# Substitutions in a minibinder against a MOSC domain-containing protein

The binder covers a patchwork of loops, strand edges and helical surface on a MOSC domain-containing protein, where acidic, basic and nonpolar side chains lie close together. It is 89 residues long and meets this surface with helices 1 and 3. All structures and changes in binding described here come from computation, not experiment.

Target: MPTAGCDGGAGGIDWPGGPGGPGGTGGTGGWDGGTVMVAEGRTKPVRSGAKPRGYSERVADQTTQPQVLLVTRYPVKSMGGETLTSVEVGPTGLVGDRAWAVYAADGKLASGKHSRRFRRMDPVFELVAAQRAADTVVTLPDGSEVTLGRDGADATVSRHFGQPVTVRQEGEVPHQDAATFSLVGSATLAELGRHEGDGRPLDPRHLRANLVVTTTEPYAEESWIGREVTIGTVRLRVTEAIERCRMVGVAQVDLAERPGMLKAISDHHDLNAGIYASVLQPGTITVGDSVHVD

Starting binder: MKSEREKRFERILEQKLERFRRRFREEGLDNDPEAEEFIKEFERRFKELMEKFKDDEEGDLELLLLLDELEDEDGDKRIELVRRKRRRR

Computed backbone of the complex, before any changes:
């Protein structure tokens, strides 16, 4: 069960051998650093020496429509996820998003933090999950796959964790305090990369966002809080900015740790990056869909 | 005079307090004495950590990690409190 909008943070700096290690580079299938890739249309990149456009120029902002750049689903809590071209959105978020979790023998959920509900089990960050038709499939570090819910799946995952675990669908344990739909603007990722790291946009997997949308001003999506947003056939209510936790720095499959990122977000934006939304109207979201803010 | 660093952590604290208050309001608990005590105790513990690190700007990451652990622990307590109040209703 997430608290404070975090999907299982690490409680310390002492990580047991993440796949990327310090300085490693991770590849994501669809992420190229936040550049608008297919902007055939009304605008082109313009390098003008004119005065910067103020944040109060809403008319000019209306001519640059945000678009869905990346869609990511995380079928198993705290594991890596999958990039999608199109996804169904149900009443609680992306269909299949965080539908499963790894349970320790004591009934706590495996995550990067320890609390009354969570048990820190860092091997979870070495796994990636994807939805394949009706099945949820987990990929192990050696590249082998296991289908959840079938005989032997729990044993295989337990072997990876070095202890007994079960991988179960969400049951009676509700996610009462967390929105299950998150979004970040591409300009926010770019700004964060300028504050910590090599100057390239932050890989959105550090924020575990469901959507990356194209934006031109850092944190512009925060102006949508309290408003309705339509994307494809889906209507959303933007509810709050996401306060970040230690998870932003954790190494994941093919993604190196960023131990200074939490401090950077604190220093420059009061720990906030990205936004949560609740679903008003289910539907489908597709990469390239326009984002209409009411 | 408060430093920019201290002002930033105070803004972060106020964001967290307002989020807890909003969550309690959504459950009809905005005047509940236990909810009020929860908020006061979280604020007290947050400020104790801030004071421990007040002159140690190189310790900001450690402070942030400790504050993250504090909020995780107290977030669990908030959820338990809300569930207990729902059963009594």
């Amino acid at each position: 069960m997430p608290t404070a909008g975090c999907d299982g943070g690490a409680g310390g700096i002492d990580w047991p051998g993440g796949p990327g290690g310090p300085g490693g580079t991770g590849g994501t299938g669809g992420w190229d650093g936040g550049t608008v890739m297919v902007a055939e249309g009304r605008t082109k990149p313009v390098r003008s020496g004119a005065k910067p456009r103020g944040y109060s120029e809403r008319v000019a902002d209306q001519t640059t429509q945000p678009q869905v750049l990346l869609v990511t689903r995380y079928p198993v809590k705290s594991m890596g996820g999958e990039t999608l071209t199109s996804v169904e959105v149900g009443p609680t978020g992306l269909v299949g998003d965080r539908a499963w979790a790894v349970y320790a023998a004591d009934g706590k959920l495996a995550s990067g933090k320890h609390s009354r509900r969570f048990r820190r089990m860092d091997p979870v960050f070495e796994l990636v999950a994807a939805q394949r038709a009706a099945d949820t499939v987990v990929t192990l570090p050696d590249g082998s796959e296991v289908t959840l819910g079938r005989d032997g799946a729990d044993a295989t995952v337990s072997r990876h964790f070095g202890q007994p675990v079960t991988v179960r669908q969400e049951g009676e344990v509700p996610h009462q305090d967390a929105a299950t739909f998150s979004l970040v603007g591409s300009a926010t990722l770019a700004e964060l990369g300028r504050h910590e790291g090599d100057g390239r946009p932050l890989d959105p997997r550090h924020l575990r966002a469901n959507l990356v949308v194209t934006t031109t001003e850092p944190y512009a999506e925060e102006s949508w809080i309290g408003r309705e947003v339509t994307i494809g056939t889906v209507r959303l209510r933007v509810t709050e900015a996401i306060e970040r936790c230690r998870m932003v720095g954790v190494a994941q499959v093919d993604l190196a740790e960023r131990p200074g990122m939490l401090k950077a977000i604190s220093d420059h934006h009061d720990l906030n990056a990205g936004i949560y939304a609740s679903v008003l109207q289910p539907g489908t979201i597709t990469v390239g869909d326009s984002v209409h803010v009411d | 005079m408060k430093s920019e660093r201290e002002k930033r952590f105070e803004r972060i604290l106020e964001q967290k307090l307002e989020r807890f208050r909003r969550r309690f309001r959504e459950e009809g608990l905005d005047n509940d004495p236990e909810a009020e005590e929860f908020i006061k105790e979280f604020e007290r513990r947050f400020k104790e950590l801030m004071e421990k690190f007040k002159d140690d700007e190189e310790g900001d990451l450690e402070l942030l990690l400790l504050l993250d652990e504090l909020e995780d622990e107290d977030g669990d307590k908030r959820i338990e409190l809300v569930r207990r109040k729902r059963r009594r209703r």

Each trial makes substitutions in the parent, the best binder up to that point.

## Trial 1: L64->T + I79->K

On helix 3, L64 nestles among the target's L262, K263, S266 and L271, while I79 grazes target M1, R117 and D177. The pair is predicted to hurt binding greatly. T64 reaches only L262, and K79 forms a salt bridge with D177 but sits near the like-charged R117. Lost packing, repulsion or both may be responsible.

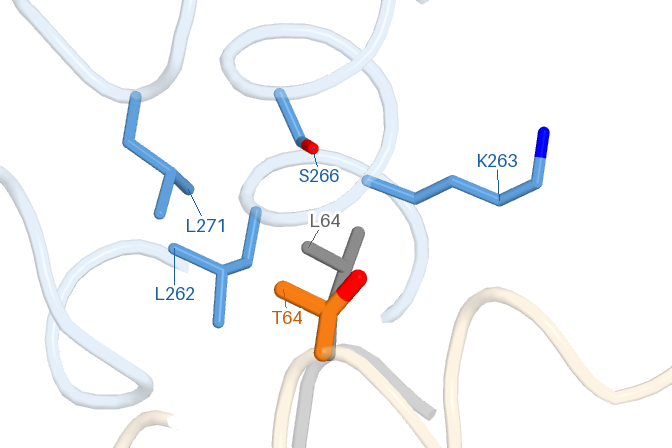
L64->T near target L262, K263, S266 and L271, with the old side chain gray, the new one orange and target residues blue. These views use one predicted model apiece and draw its polar contacts as dashes; the text follows the consensus of the predictions, so the two can differ.

## Trial 2: R11->Y + E80->Q

R11 on helix 1 forms a salt bridge with target D270, as E80 on helix 3 does with target R116. With both replaced, the modelled target is engaged far worse than by the parent. The new residues touch the same partners without charge pairing, a plausible cause, and the binder's I12 and Q15 lose their hold on D270.

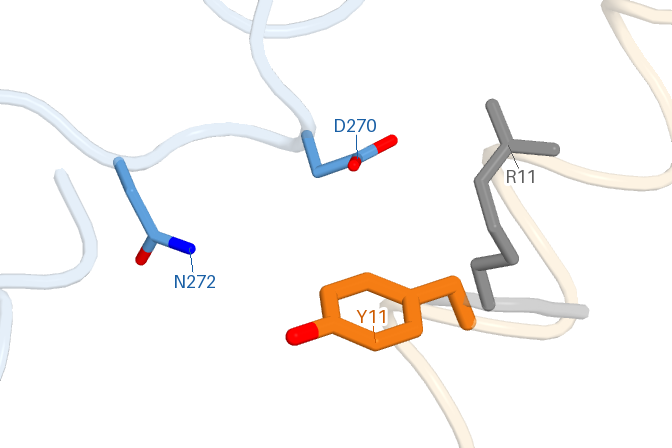
R11->Y beside target D270 and N272.

## Trial 3: R11->Q + E71->S

R11 pairs with target D270, while E71 on helix 3 rests against target A4, close to the like-charged E243. These substitutions loosen predicted binding. Q11 still touches D270, and S71 makes no lasting contact. Losing the salt bridge may outweigh any relief from repulsion.

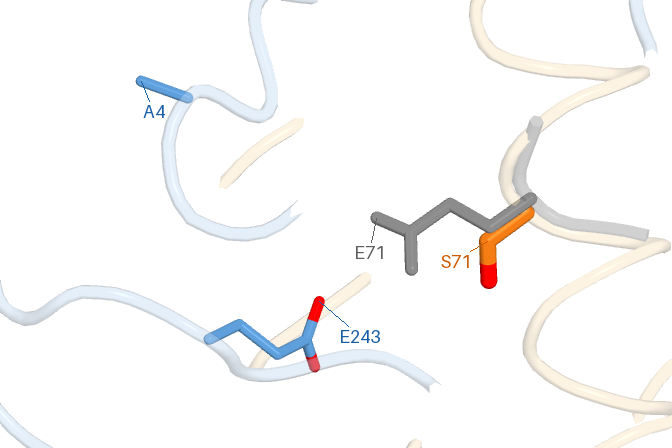
E71->S near target A4 and E243.

## Trial 4: D72->N

D72 on helix 3 makes a salt bridge with target K113. The variant's computed binding is about equal to the parent's, and the parent is kept. N72 still leans on K113, suggesting that the charge is dispensable here.

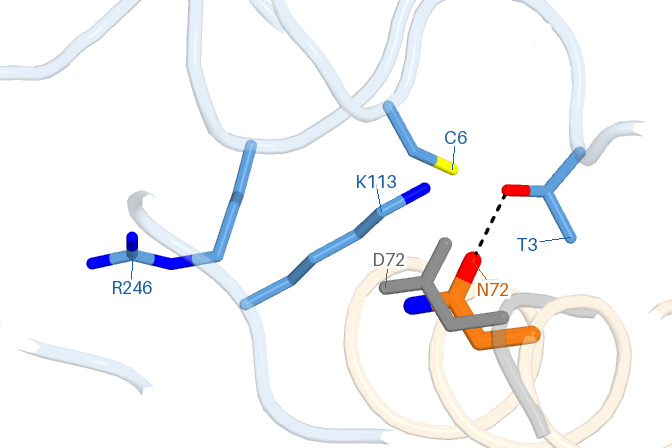
D72->N among target T3, C6, K113 and R246.

## Trial 5: R8->Y

R8 on helix 1 hydrogen-bonds to the backbone of target S266 and pairs with target D267. With tyrosine, predicted affinity falls sharply. No reliable bound arrangement emerges, but a neutral ring is presumably a poor replacement for a long, positive side chain.

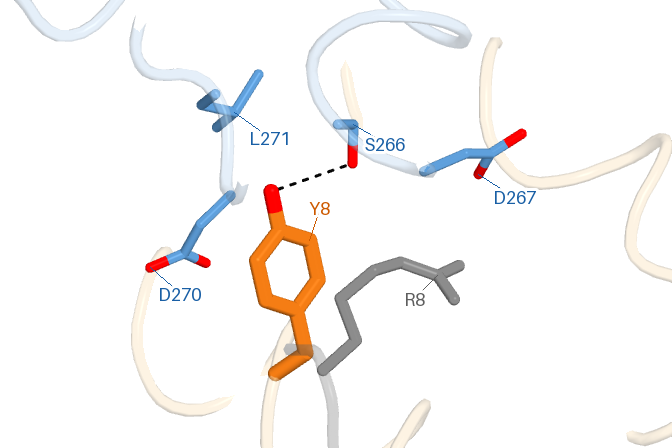
R8->Y near target S266, D267, D270 and L271.

## Trial 6: L64->Y + E71->Y

L64 occupies the patch around target L262 and L271, and E71 touches target A4. By the model's reckoning, this variant is a much weaker binder than the parent. Its placement is too uncertain to read contacts from, though either ring might crowd the interface.

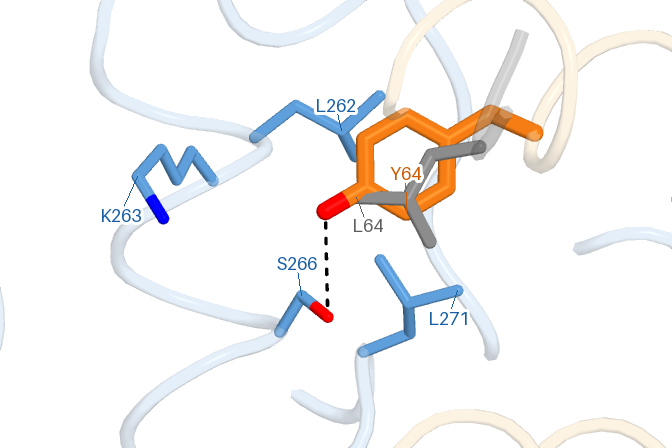
L64->Y against target L262, K263, S266 and L271.

## Trial 7: R86->Y

R86, near the end of helix 3, has no persistent contact with the target. The substitution neither helps nor hurts predicted binding and is not kept. Y86 also stays clear, consistent with a position outside the interface.

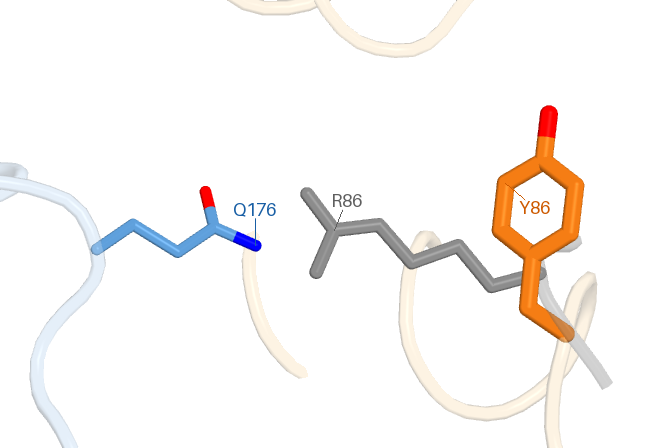
R86->Y with target Q176.

## Trial 8: R11->Q + D72->E

The binder's R11 and D72 form salt bridges with target D270 and K113, respectively. With this pair in place, the target is expected to be held far more weakly, and the model cannot place the binder with confidence. R11->Q again accompanies a loss, but the longer acid at 72 may contribute.

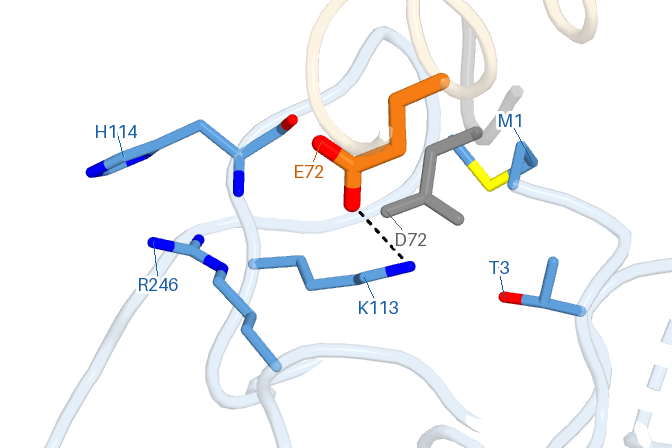
D72->E among target M1, T3, K113, H114 and R246.

## Trial 9: E69->D

E69 on helix 3 makes no stable target contact. Introducing aspartate tightens predicted binding, and the variant becomes the parent. D69 forms a salt bridge with target R246, which also gains a hydrogen bond to the backbone of the binder's L65. The shorter side chain probably holds its carboxylate where the arginine can reach it.

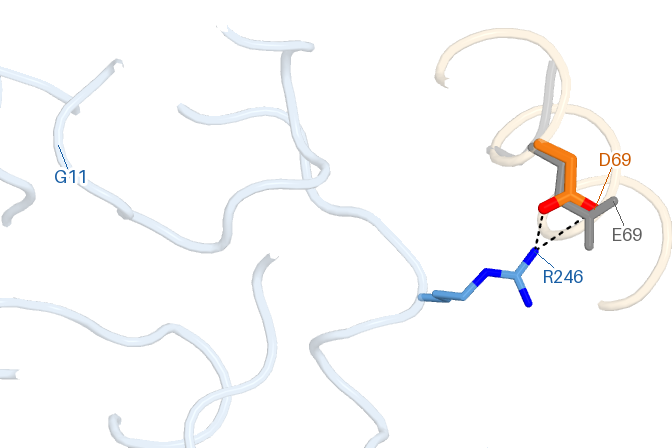
E69->D with target G11 and R246.

## Trial 10: R78->K

R78 on helix 3 only brushes target M1. Computed binding is about the same with lysine, so the parent stands. K78 brushes target P2 instead, apparently trading one marginal contact for another.

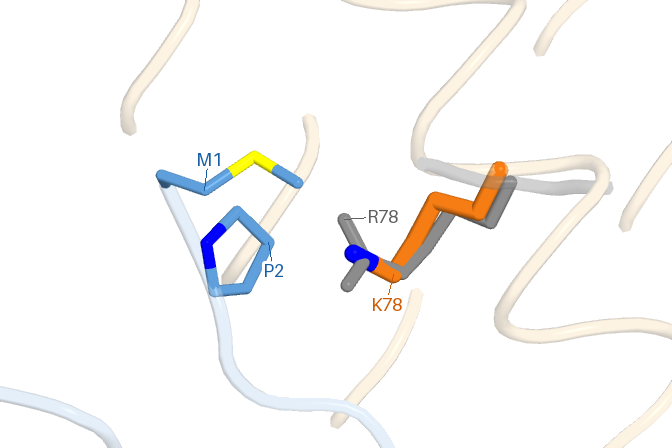
R78->K near target M1 and P2.

## Trial 11: E71->T + D72->N

E71 lies near the like-charged target E243, and D72 pairs with target K113. Predicted affinity improves, and both substitutions are carried forward. T71 packs against target P2, and N72 stays on K113. The binder's R19 gains hydrogen bonds to target A241 and N272, and its E73 gains one to target R116. Since D72->N alone made little difference earlier, relief of repulsion at 71 is a reasonable explanation, though T71 is never tested alone.

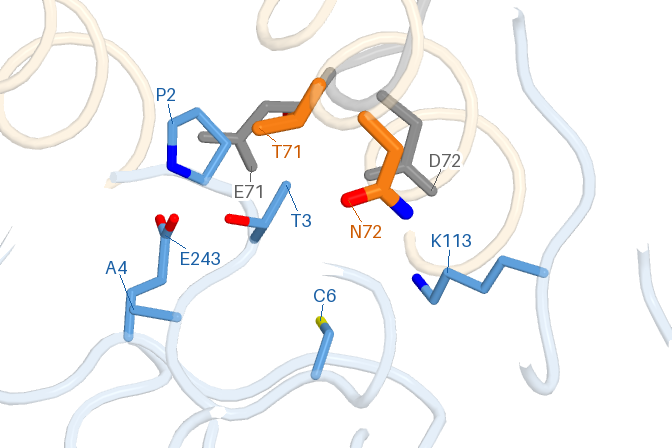
E71->T + D72->N among target P2, T3, A4, C6, K113 and E243.

## Trial 12: Q15->H + R19->H

On helix 1, Q15 hydrogen-bonds to target N272 and the D270 backbone. R19 bridges target E240 and E243, bonds to A241 and N272, and touches M1. The model rates this variant a far weaker binder and finds no dependable pose. Histidine, mostly neutral and less flexible, probably cannot sustain this network, although the two positions cannot be judged separately.

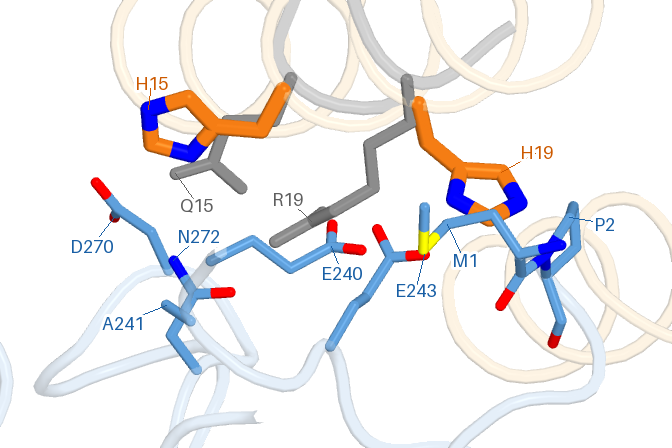
Q15->H + R19->H laid onto the parent's pose, near target E240, A241, E243, D270 and N272.

## Trial 13: D68->Q + E80->P

On helix 3, D68 touches target C245 and pairs with R246, while E80 pairs with target R116. The substitutions hurt predicted binding. The binder shifts, Q68 contacts C245 and the R246 backbone, and P80 loses touch with the target. Both salt bridges vanish, as does the one from the binder's D69 to R246. Lost charge and proline's tendency to disrupt helices are both candidate causes.

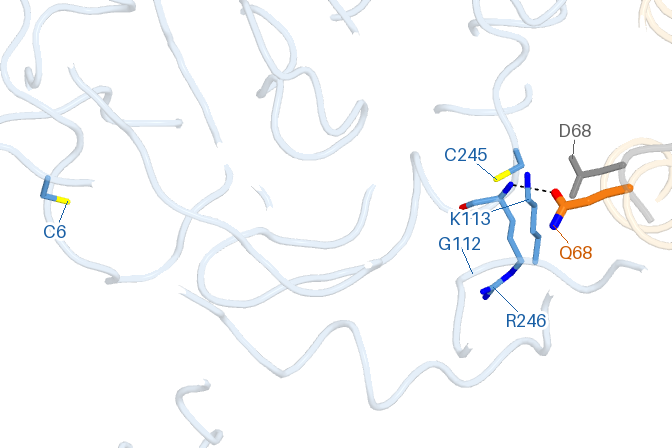
D68->Q among target C6, G112, K113, C245 and R246.

## Trial 14: L65->E

L65 on helix 3 lies against target R246 and hydrogen-bonds to it through the backbone. With glutamate, the modelled target is engaged worse than by the parent. E65 scarcely reaches R246, and the binder's D68 and D69 both lose their salt bridges to it. Leucine seems to position the arginine for those acids.

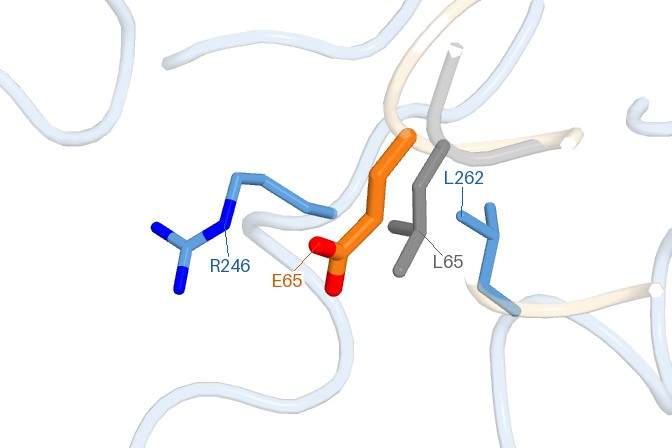
L65->E beside target R246 and L262.

## Trial 15: G59->R + D74->Y

Neither G59, in a loop, nor D74, on helix 3, has a steady target contact. Together the substitutions strengthen predicted binding, giving a new parent. Neither new residue engages the target, but the pose shifts: the binder's I79 settles on target R117, while its E73 lets go of target R116. These contacts do not clearly explain the gain.

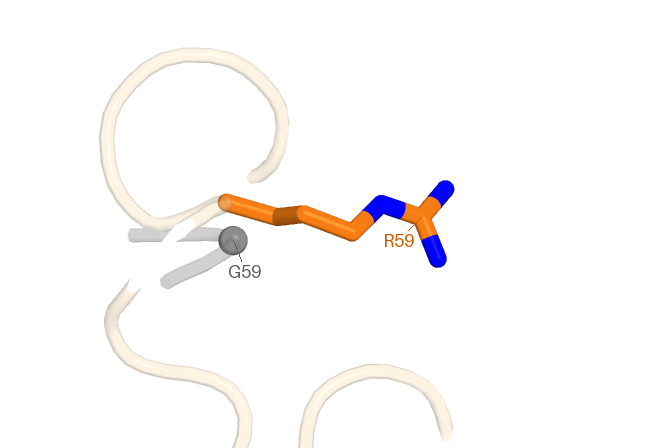
G59->R, with no target residue close enough to draw.

## Trial 16: R8->E

R8 still binds the backbone of target S266 and pairs with target D267. The glutamate variant is expected to bind less well than the parent. E8 loses both interactions and puts a negative charge beside D267. Together with R8->Y, this suggests that the site needs a positive partner.

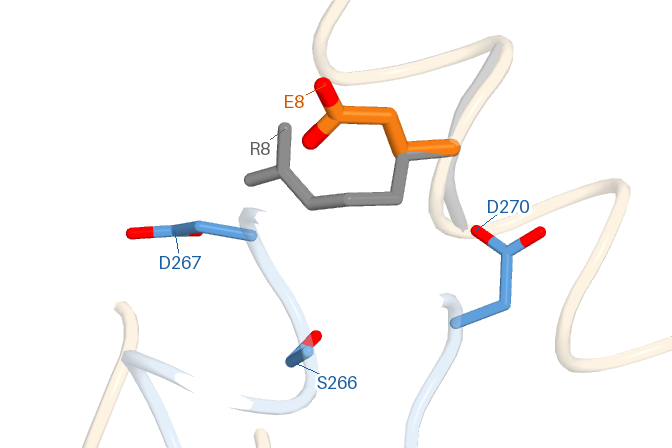
R8->E near target S266, D267 and D270.

## What the target wants from a binder

The best design comes from trial 15 and carries G59->R + E69->D + E71->T + D72->N + D74->Y. It is predicted to bind far better than the starting binder, with a confidently modelled interface.

Final binder: MKSEREKRFERILEQKLERFRRRFREEGLDNDPEAEEFIKEFERRFKELMEKFKDDEERDLELLLLLDDLTNEYGDKRIELVRRKRRRR

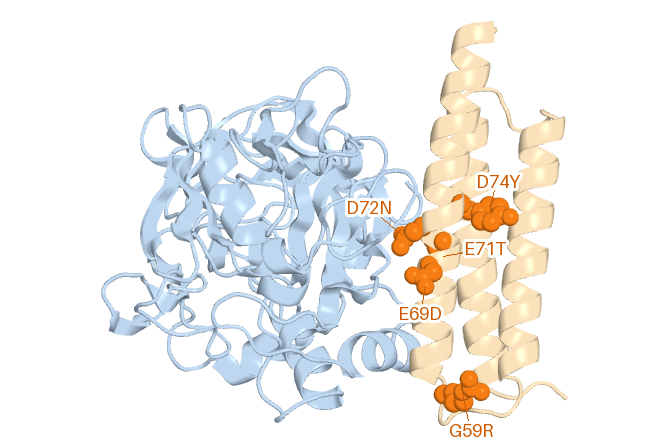
The final complex, with the target pale blue, the binder pale orange and side chains that differ from the start as orange spheres.

On helix 1, the predictions favor long, positive side chains facing the target's acids: R8 for D267, R11 for D270, and K16, R19 and R22 for E240 and E243. Between them, the binder's I12 supplies packing and Q15 supplies hydrogen bonds. The evidence is most direct at position 8, the only one of these changed alone.

On helix 3, they favor leucine at 64 for the patch around target L262 and L271, and leucine at 65 with aspartates at 68 and 69 around target R246. A small neutral residue at 71 appears to suit the neighborhood of target E243, asparagine suffices at 72, and the binder's D76 and I79 hold the target loop bearing R117. R59 and Y74 help as a pair, for unclear reasons.

The predictions argue against glutamate at 8 or 65 and tyrosine at 8. Less directly, they discourage removing the charge at 11, 19, 68 or 80, or replacing L64 with a smaller polar or bulkier aromatic residue.